Scientist: The target is a glutaredoxin domain-containing protein from Rhodosorus marinus.

Target sequence: MAARNTEMIFKDCLRESVVIFCTSSCNSTREVRYELAVAREGIPGVRKSTVVHLDRIRGGRALRKYLVETTNVKSGPIVFIDGKLVGSADEVKRLYRAGELRGMIAEAVRKSRLRRGHSSSVQYDSQLPIVSQDA

Starting minibinder: MRLKELAEELARTEGISSDEAMYGAFYLYLLDAAADGEADAEEELEDFESDYSPRIRRRARRLYRRNRPRVRALRRQ

Here is the predicted structure of the unmutated complex.
């Protein structure tokens, strides 16, 4: 039961284009924030990274355990872009240095815009006929 | 790459380490964007500085005031 609630919270967080799960006061997280900010600069419609402080939220200890078990990232921040695991600070830094981070963010933004923007020709999801996430 | 340019300039002009310049540049970027009323920046600034002491927050604001023309020029270019 608790594991299923945790999985629902996790999936809800991953609706955002860029998500950082972290413990507060972590220098590695600050480094990741900077690298993501540099990489996303100038992308039309880009939003800030979503930061989830595992030490500040209800159920955060269970969520951290779930994340460690499912991702094998044992320490530092755990980063997702477009719902896909990137890794921790070392992986983000490698992608940043390789120039790949920006393209991943831009693709996530483009996919998010298409979901929000398609209105006439494409059904979003037949299970959610009333869903509009404005405001 | 405006944010990266700011970090490099701060490291030189303020005589601080590359790591301090990265965090400082991002901090100043957020302070300037929040002063312009950008809602994402206001939220991100609040979250970013939530772990810093009031002393560090005041130091960041002094650094921002000293560098505001440069920050604004880089952000708007």
């Amino acid at each position: 039961m608790a594991a299923r609630n945790t999985e629902m919270i996790f999936k809800d967080c991953l609706r955002e284009s860029v998500v950082i799960f972290c413990t507060s006061s972590c220098n590695s997280t600050r480094e990741v924030r900077y690298e993501l900010a540099v990489a996303r600069e100038g992308i039309p419609g880009v939003r800030k990274s979503t930061v989830v402080h595992l030490d500040r939220i209800r159920g955060g200890r269970a969520l951290r355990k779930y994340l460690v078990e499912t991702t094998n990232v044992k320490s530092g921040p755990i980063v997702f872009i477009d719902g896909k695991l990137v890794g921790s600070a070392d992986e983000v830094k490698r992608l940043y240095r390789a120039g790949e981070l920006r393209g991943m963010i831009a693709e996530a933004v483009r996919k998010s815009r298409l979901r929000r923007g398609h209105s006439s020709s494409v059904q979003y999801d037949s299970q959610l006929p009333i869903v509009s996430q404005d405001a | 790459m405006r944010l990266k340019e700011l970090a490099e300039e701060l490291a030189r002009t303020e005589g601080i380490s590359s790591d301090e310049a990265m965090y400082g540049a991002f901090y100043l970027y957020l302070l300037d964007a929040a002063a312009d009323g950008e809602a994402d920046a206001e939220e991100e600034l609040e979250d970013f500085e939530s772990d810093y002491s009031p002393r560090i927050r005041r130091r960041a604001r002094r650094l921002y005031r000293r560098n505001r023309p440069r920050v604004r020029a880089l952000r708007r270019q």

Every structure and binding outcome here is computed rather than measured.

Does Ile56Glu improve binding to the target?

Colleague: Yes, it is predicted to, and it becomes the baseline. Neither side chain at this fourth-helix position holds a target contact, so the effect may be indirect. The target's Arg30 trades a hydrogen bond with binder Tyr52 for one with the backbone of binder Asp51.

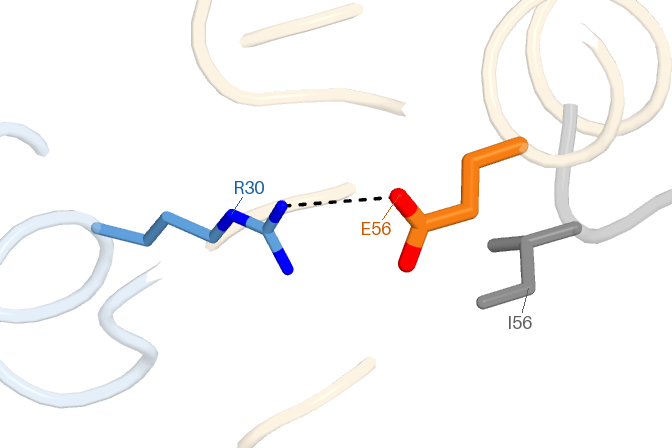
Ile56Glu near target Arg30, with the old side chain gray, the new one orange and target residues blue. Throughout, dashed lines are the polar contacts of just the one model drawn; the description keeps to bonds found in a majority of the models.

Scientist: What verdict would you give Tyr23Arg?

Colleague: Very unfavourable; predicted binding falls sharply. In the second helix, tyrosine lies against the target's Arg30 and Glu31. Arginine makes a salt bridge with Glu31, but the binder shifts and its Leu3 leaves target Tyr34 and Ala37. That lost packing may outweigh the new charge pair.

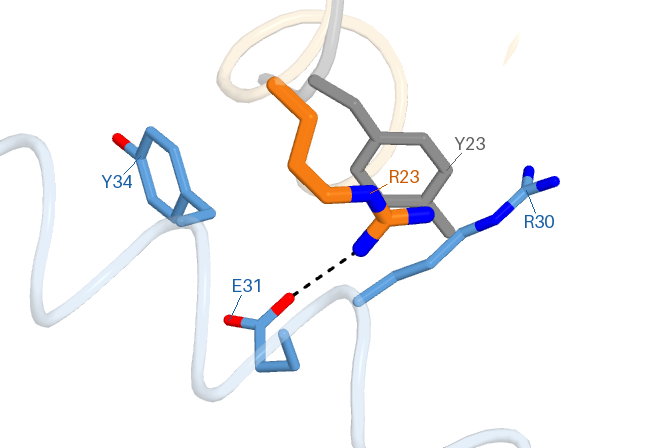
Tyr23Arg with target Arg30, Glu31 and Tyr34, the old binder overlaid on the new pose.

Scientist: Summarise the consequence of Tyr29Asp+Phe48Met+Ser50Tyr+Glu56Asp.

Colleague: Reduced binding, as modelled. Met48 keeps phenylalanine's contact with target Arg33, Tyr50 reaches target Ser25 and His53, and Asp56 pairs with target Arg30. However, serine's hydrogen bonds to target Arg56 disappear, along with binder Asp51's salt bridge to it. Those losses could matter, though no single swap can be blamed.

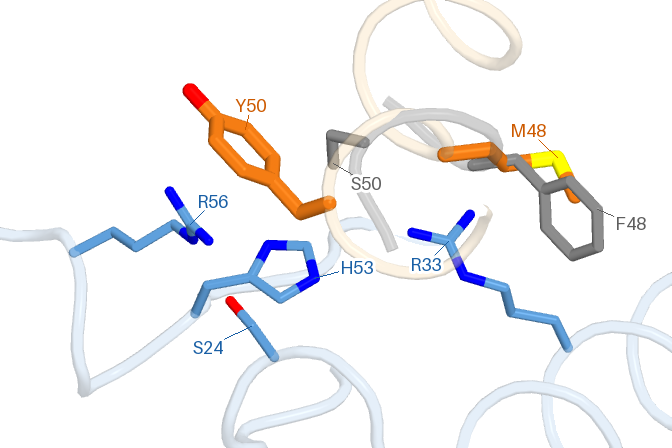
Ser50Tyr and Phe48Met with target Ser24, Arg33, His53 and Arg56.

Scientist: What would you expect Glu44Gly+Phe48Tyr+Asp51His+Tyr52Ser to do to binding?

Colleague: Probably weaken it greatly; no reliable complex emerges. In the baseline, third-helix Glu44 and Asp51 pair with target Arg40 and Arg56, while Phe48 and Tyr52 rest against target Arg33 and Arg30. Removing acids from such a positive surface is a plausible cause.

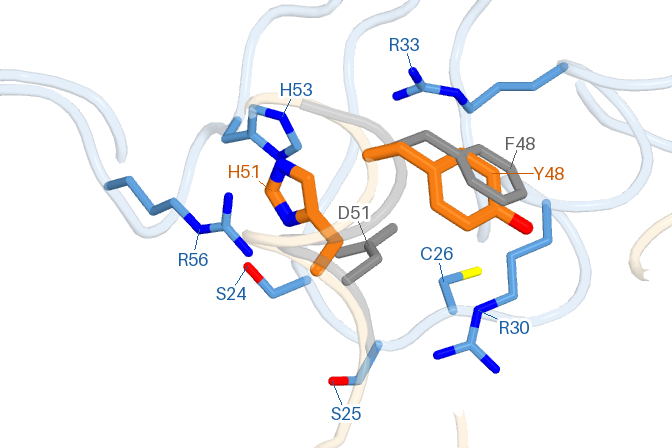
Asp51His and Phe48Tyr placed on the earlier pose, near target Ser25, Arg30, Arg33 and Arg56.

Scientist: Does Lys4Leu improve binding?

Colleague: No, the prediction is worse. Both side chains at this first-helix position only graze the target's Tyr34, Val38 and Tyr96, so the contacts don't explain the drop.

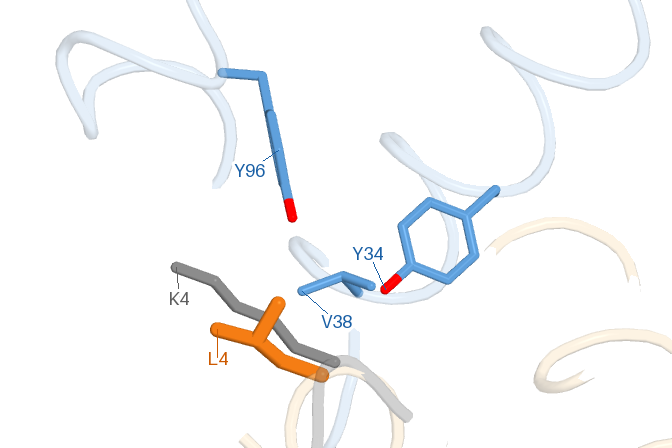
Lys4Leu beside target Tyr34, Val38 and Tyr96.

Scientist: What is your verdict on Leu3Ala+Tyr23Pro+Ala25Leu+Asp51Glu?

Colleague: Strongly unfavourable in the prediction, with no dependable placement of the binder. Alanine shortens the side chain covering target Tyr34, Ala37 and Val38, proline may disrupt the second helix, and glutamate lengthens the acid facing target Arg56. Any could contribute, as could Ala25Leu, although Ala25 has no lasting target contact.

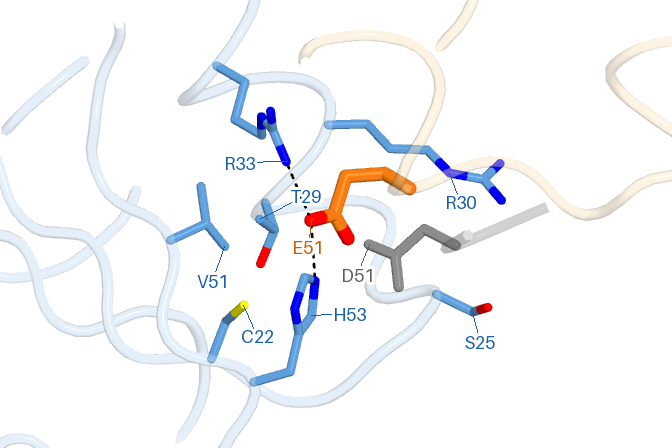
Asp51Glu with surrounding target residues, including Ser25, Arg30, Arg33 and His53.

Scientist: Sum up the effect of Tyr23Arg+Phe48Val+Ser50Gly+Arg57Gln.

Colleague: Weaker predicted binding. Arg23 again pairs with target Glu31, Val48 still meets target Arg33, and Gly50 keeps only a backbone hydrogen bond to target Arg56. Binder Asp47 also abandons target Arg33 and its hydrogen bond with His53 to pair with Lys48, a rearrangement that may be costly.

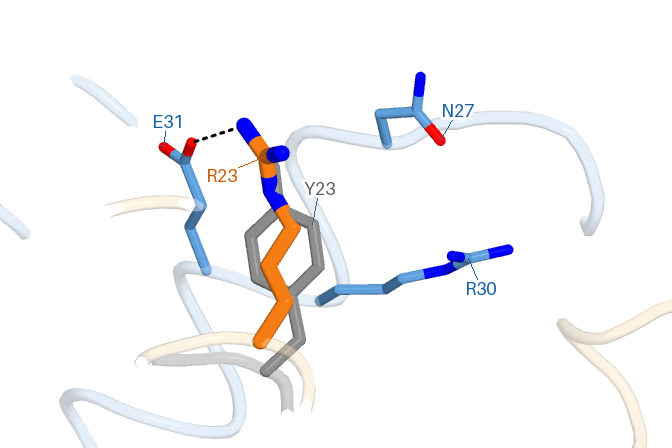
Tyr23Arg with target Asn27, Arg30 and Glu31.

Scientist: What would you expect from Asp47Asn?

Colleague: Probably far weaker binding, as the model cannot settle on a complex. This third-helix aspartate forms a salt bridge with target Arg33 and a hydrogen bond with His53. Asparagine is similar in size but neutral, which suggests the negative charge is what counts.

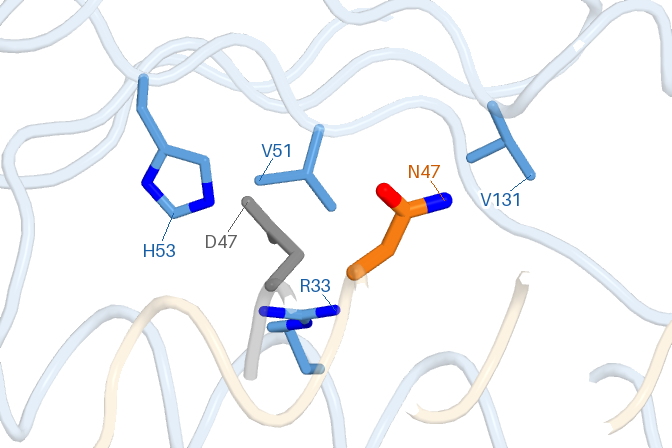
Asp47Asn near target Arg33, Val51, His53 and Val131.

Scientist: Does Leu3Phe help?

Colleague: No, predicted binding is much worse and the docking becomes uncertain. Leucine, early in the first helix, fits against the target's Tyr34, Ala37 and Val38. Phenylalanine is also hydrophobic, but its larger, rigid ring may not fit there.

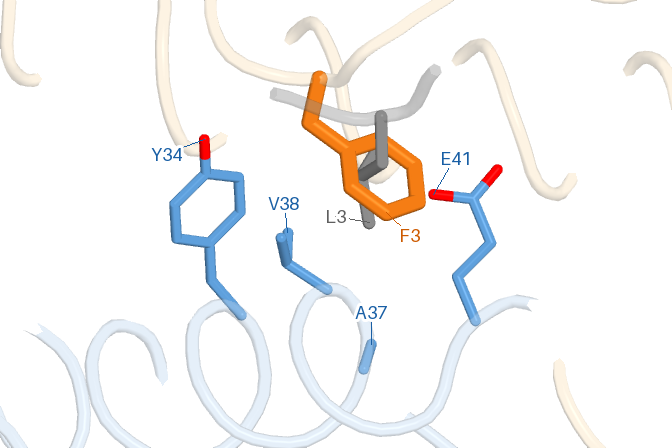
Leu3Phe with target Tyr34, Ala37, Val38 and Glu41.

Scientist: How would you judge Met22Tyr?

Colleague: Very unfavourable, with no trustworthy complex predicted. The second helix's methionine lies along target Glu31 and Tyr34. A flexible chain may follow that surface where a bulky ring cannot.

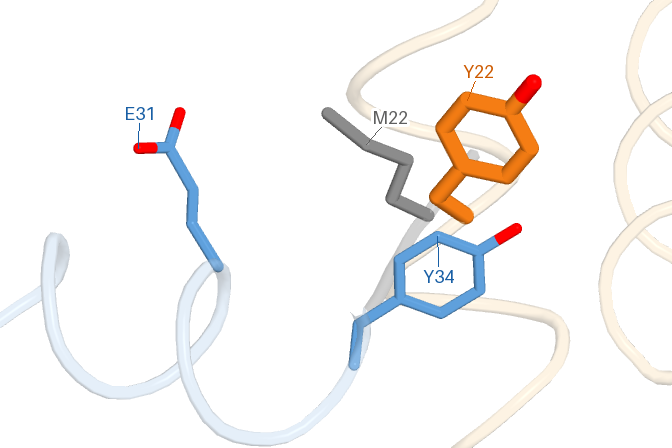
Met22Tyr beside target Glu31 and Tyr34.

Scientist: Summarise what Asp19Phe does.

Colleague: It reduces computed binding. This second-helix aspartate sits near the like-charged target Glu31, so replacing it might seem helpful. Phenylalanine only brushes Glu31, and binder Asp40 gains a salt bridge with target Arg47. The contacts leave the decline unexplained.

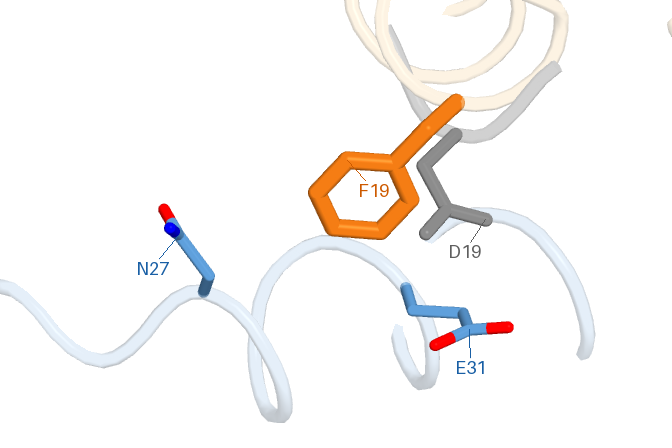
Asp19Phe near target Asn27 and Glu31.

Scientist: What would you expect of Phe26Ile?

Colleague: Probably much weaker binding. From the second helix, phenylalanine covers the target's Arg33 and Ala37. With isoleucine the binder docks differently, and that residue meets target Ile9 instead. The broad ring seems to help anchor the original arrangement.

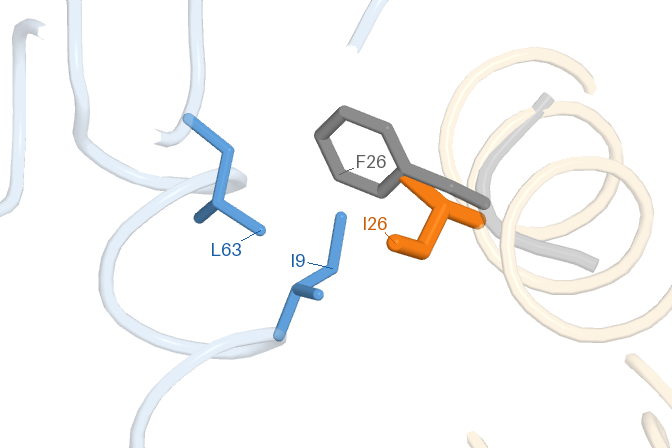
Phe26Ile with target Ile9 and Leu63, the old binder overlaid on the new pose.

Scientist: Does Met1Glu+Met22Glu+Phe26Gln+Glu43Asp improve binding?

Colleague: No, it is predicted to be far worse. Gln26 only skims the surface that phenylalanine covers. Glu22 keeps target Tyr34 but loses Glu31, Asp43 no longer reaches target Lys48, and Glu1 lacks methionine's backbone hydrogen bond to target Glu41. Binder Glu44 also releases target Arg40. The result fits a need for Phe26 without isolating it.

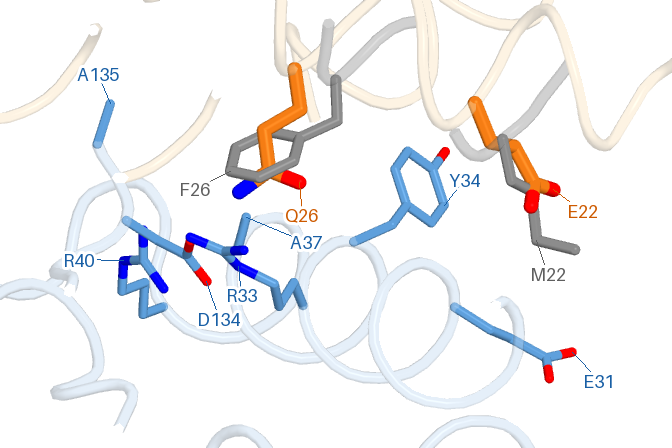
Phe26Gln and Met22Glu near target Glu31, Arg33, Tyr34 and Ala37.

Scientist: What verdict would you give Asp51Glu alone?

Colleague: Unfavourable; modelled binding goes down. Glutamate keeps the contacts with target Ser24 and Ser25, but the salt bridge to Arg56 and the backbone hydrogen bond to Arg30 are gone. The charge is unchanged, so the extra length probably misplaces it.

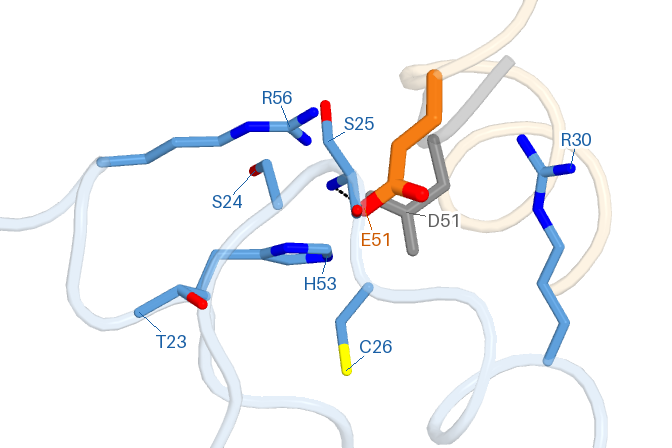
Asp51Glu with target residues including Ser24, Ser25, Arg30 and Arg56.

Scientist: Summarise the consequence of Lys4Leu+Met22Lys+Tyr23Arg+Ala60Gln.

Colleague: Enhanced binding is predicted, and this variant becomes the baseline. Lys22 retains methionine's contact with target Tyr34 but leaves Glu31. Arg23 now lies against target Asn27 and Arg30 without bridging to Glu31, and binder Phe48 also reaches Arg30. Leu4 remains marginal, and Gln60 makes no steady contact. Lys4Leu and Tyr23Arg each fare worse alone, so context seems to matter, and no one swap earns the credit.

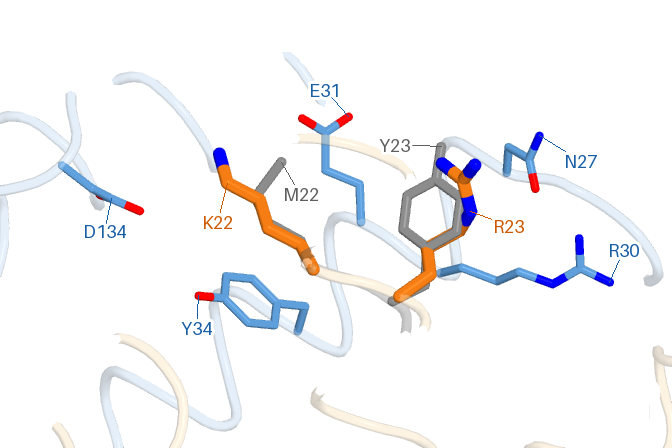
Tyr23Arg and Met22Lys near target Asn27, Arg30, Glu31 and Tyr34.

Scientist: What would you expect Arg2Lys+Leu4Ile+Glu8Asp+Asp47Tyr to do?

Colleague: Probably weaken binding severely; no convincing complex forms. The variant replaces Arg2, which pairs with target Glu41, and Asp47, which holds target Arg33 and His53. Losing that acid is a likely cause given Asp47Asn, though the other swaps may contribute.

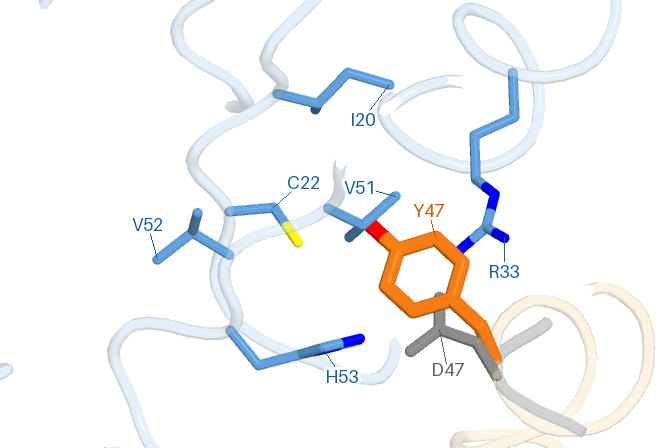
Asp47Tyr placed on the earlier pose, near target Arg33, Val51 and His53.

Scientist: Does Ala7Lys improve binding?

Colleague: Yes, according to the prediction, and it is carried forward. Like alanine, this first-helix lysine touches target Tyr34. Binder Phe26 now meets that ring too, and binder Lys22 gains a salt bridge with target Glu35. The benefit may come from the neighbours settling more closely around Tyr34.

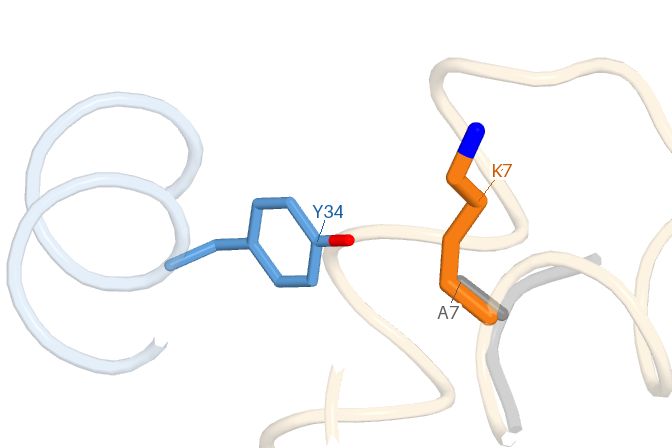
Ala7Lys beside target Tyr34.

Scientist: Which design comes out best overall?

Colleague: That last variant, which carries Lys4Leu+Ala7Lys+Met22Lys+Tyr23Arg+Ile56Glu+Ala60Gln. It is predicted to bind far better than the start, with a confidently modelled interface.

Final sequence: MRLLELKEELARTEGISSDEAKRGAFYLYLLDAAADGEADAEEELEDFESDYSPRERRRQRRLYRRNRPRVRALRRQ

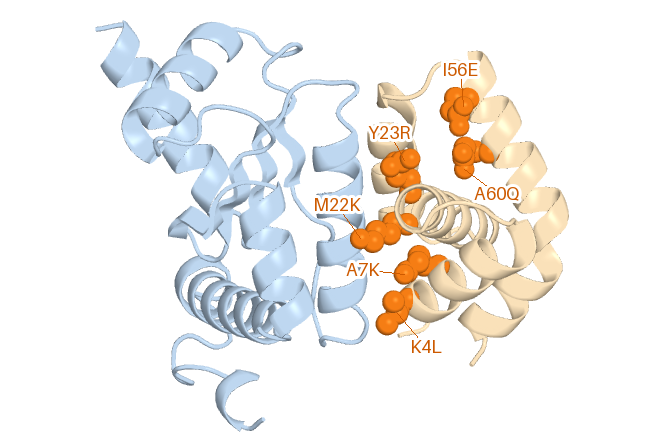
The whole final complex, with the target pale blue, the binder pale orange and side chains that differ from the start as orange spheres.

Scientist: What does this target want from a binder?

Colleague: The predictions favour acids along the binder's third helix, facing the target's arginines: Asp47 for Arg33, Asp51 for Arg56 and Glu44 for Arg40. The two aspartates have the best support, since each fares worse after even a conservative swap. Binder Phe48 and Tyr52 add aromatic packing at target Arg30.

Around the target's Tyr34 and Ala37, they favour leucine at binder position 3, phenylalanine at 26 and flexible lysines at 7 and 22. Binder Arg2 and Lys22 supply positive partners for target Glu41 and Glu35.

They argue against rings at binder positions 3, 19 and 22, removing the ring at 26, neutralising Asp47 or lengthening Asp51. Arginine at 23 is favoured only in combination, and a new salt bridge does not by itself mean stronger predicted binding.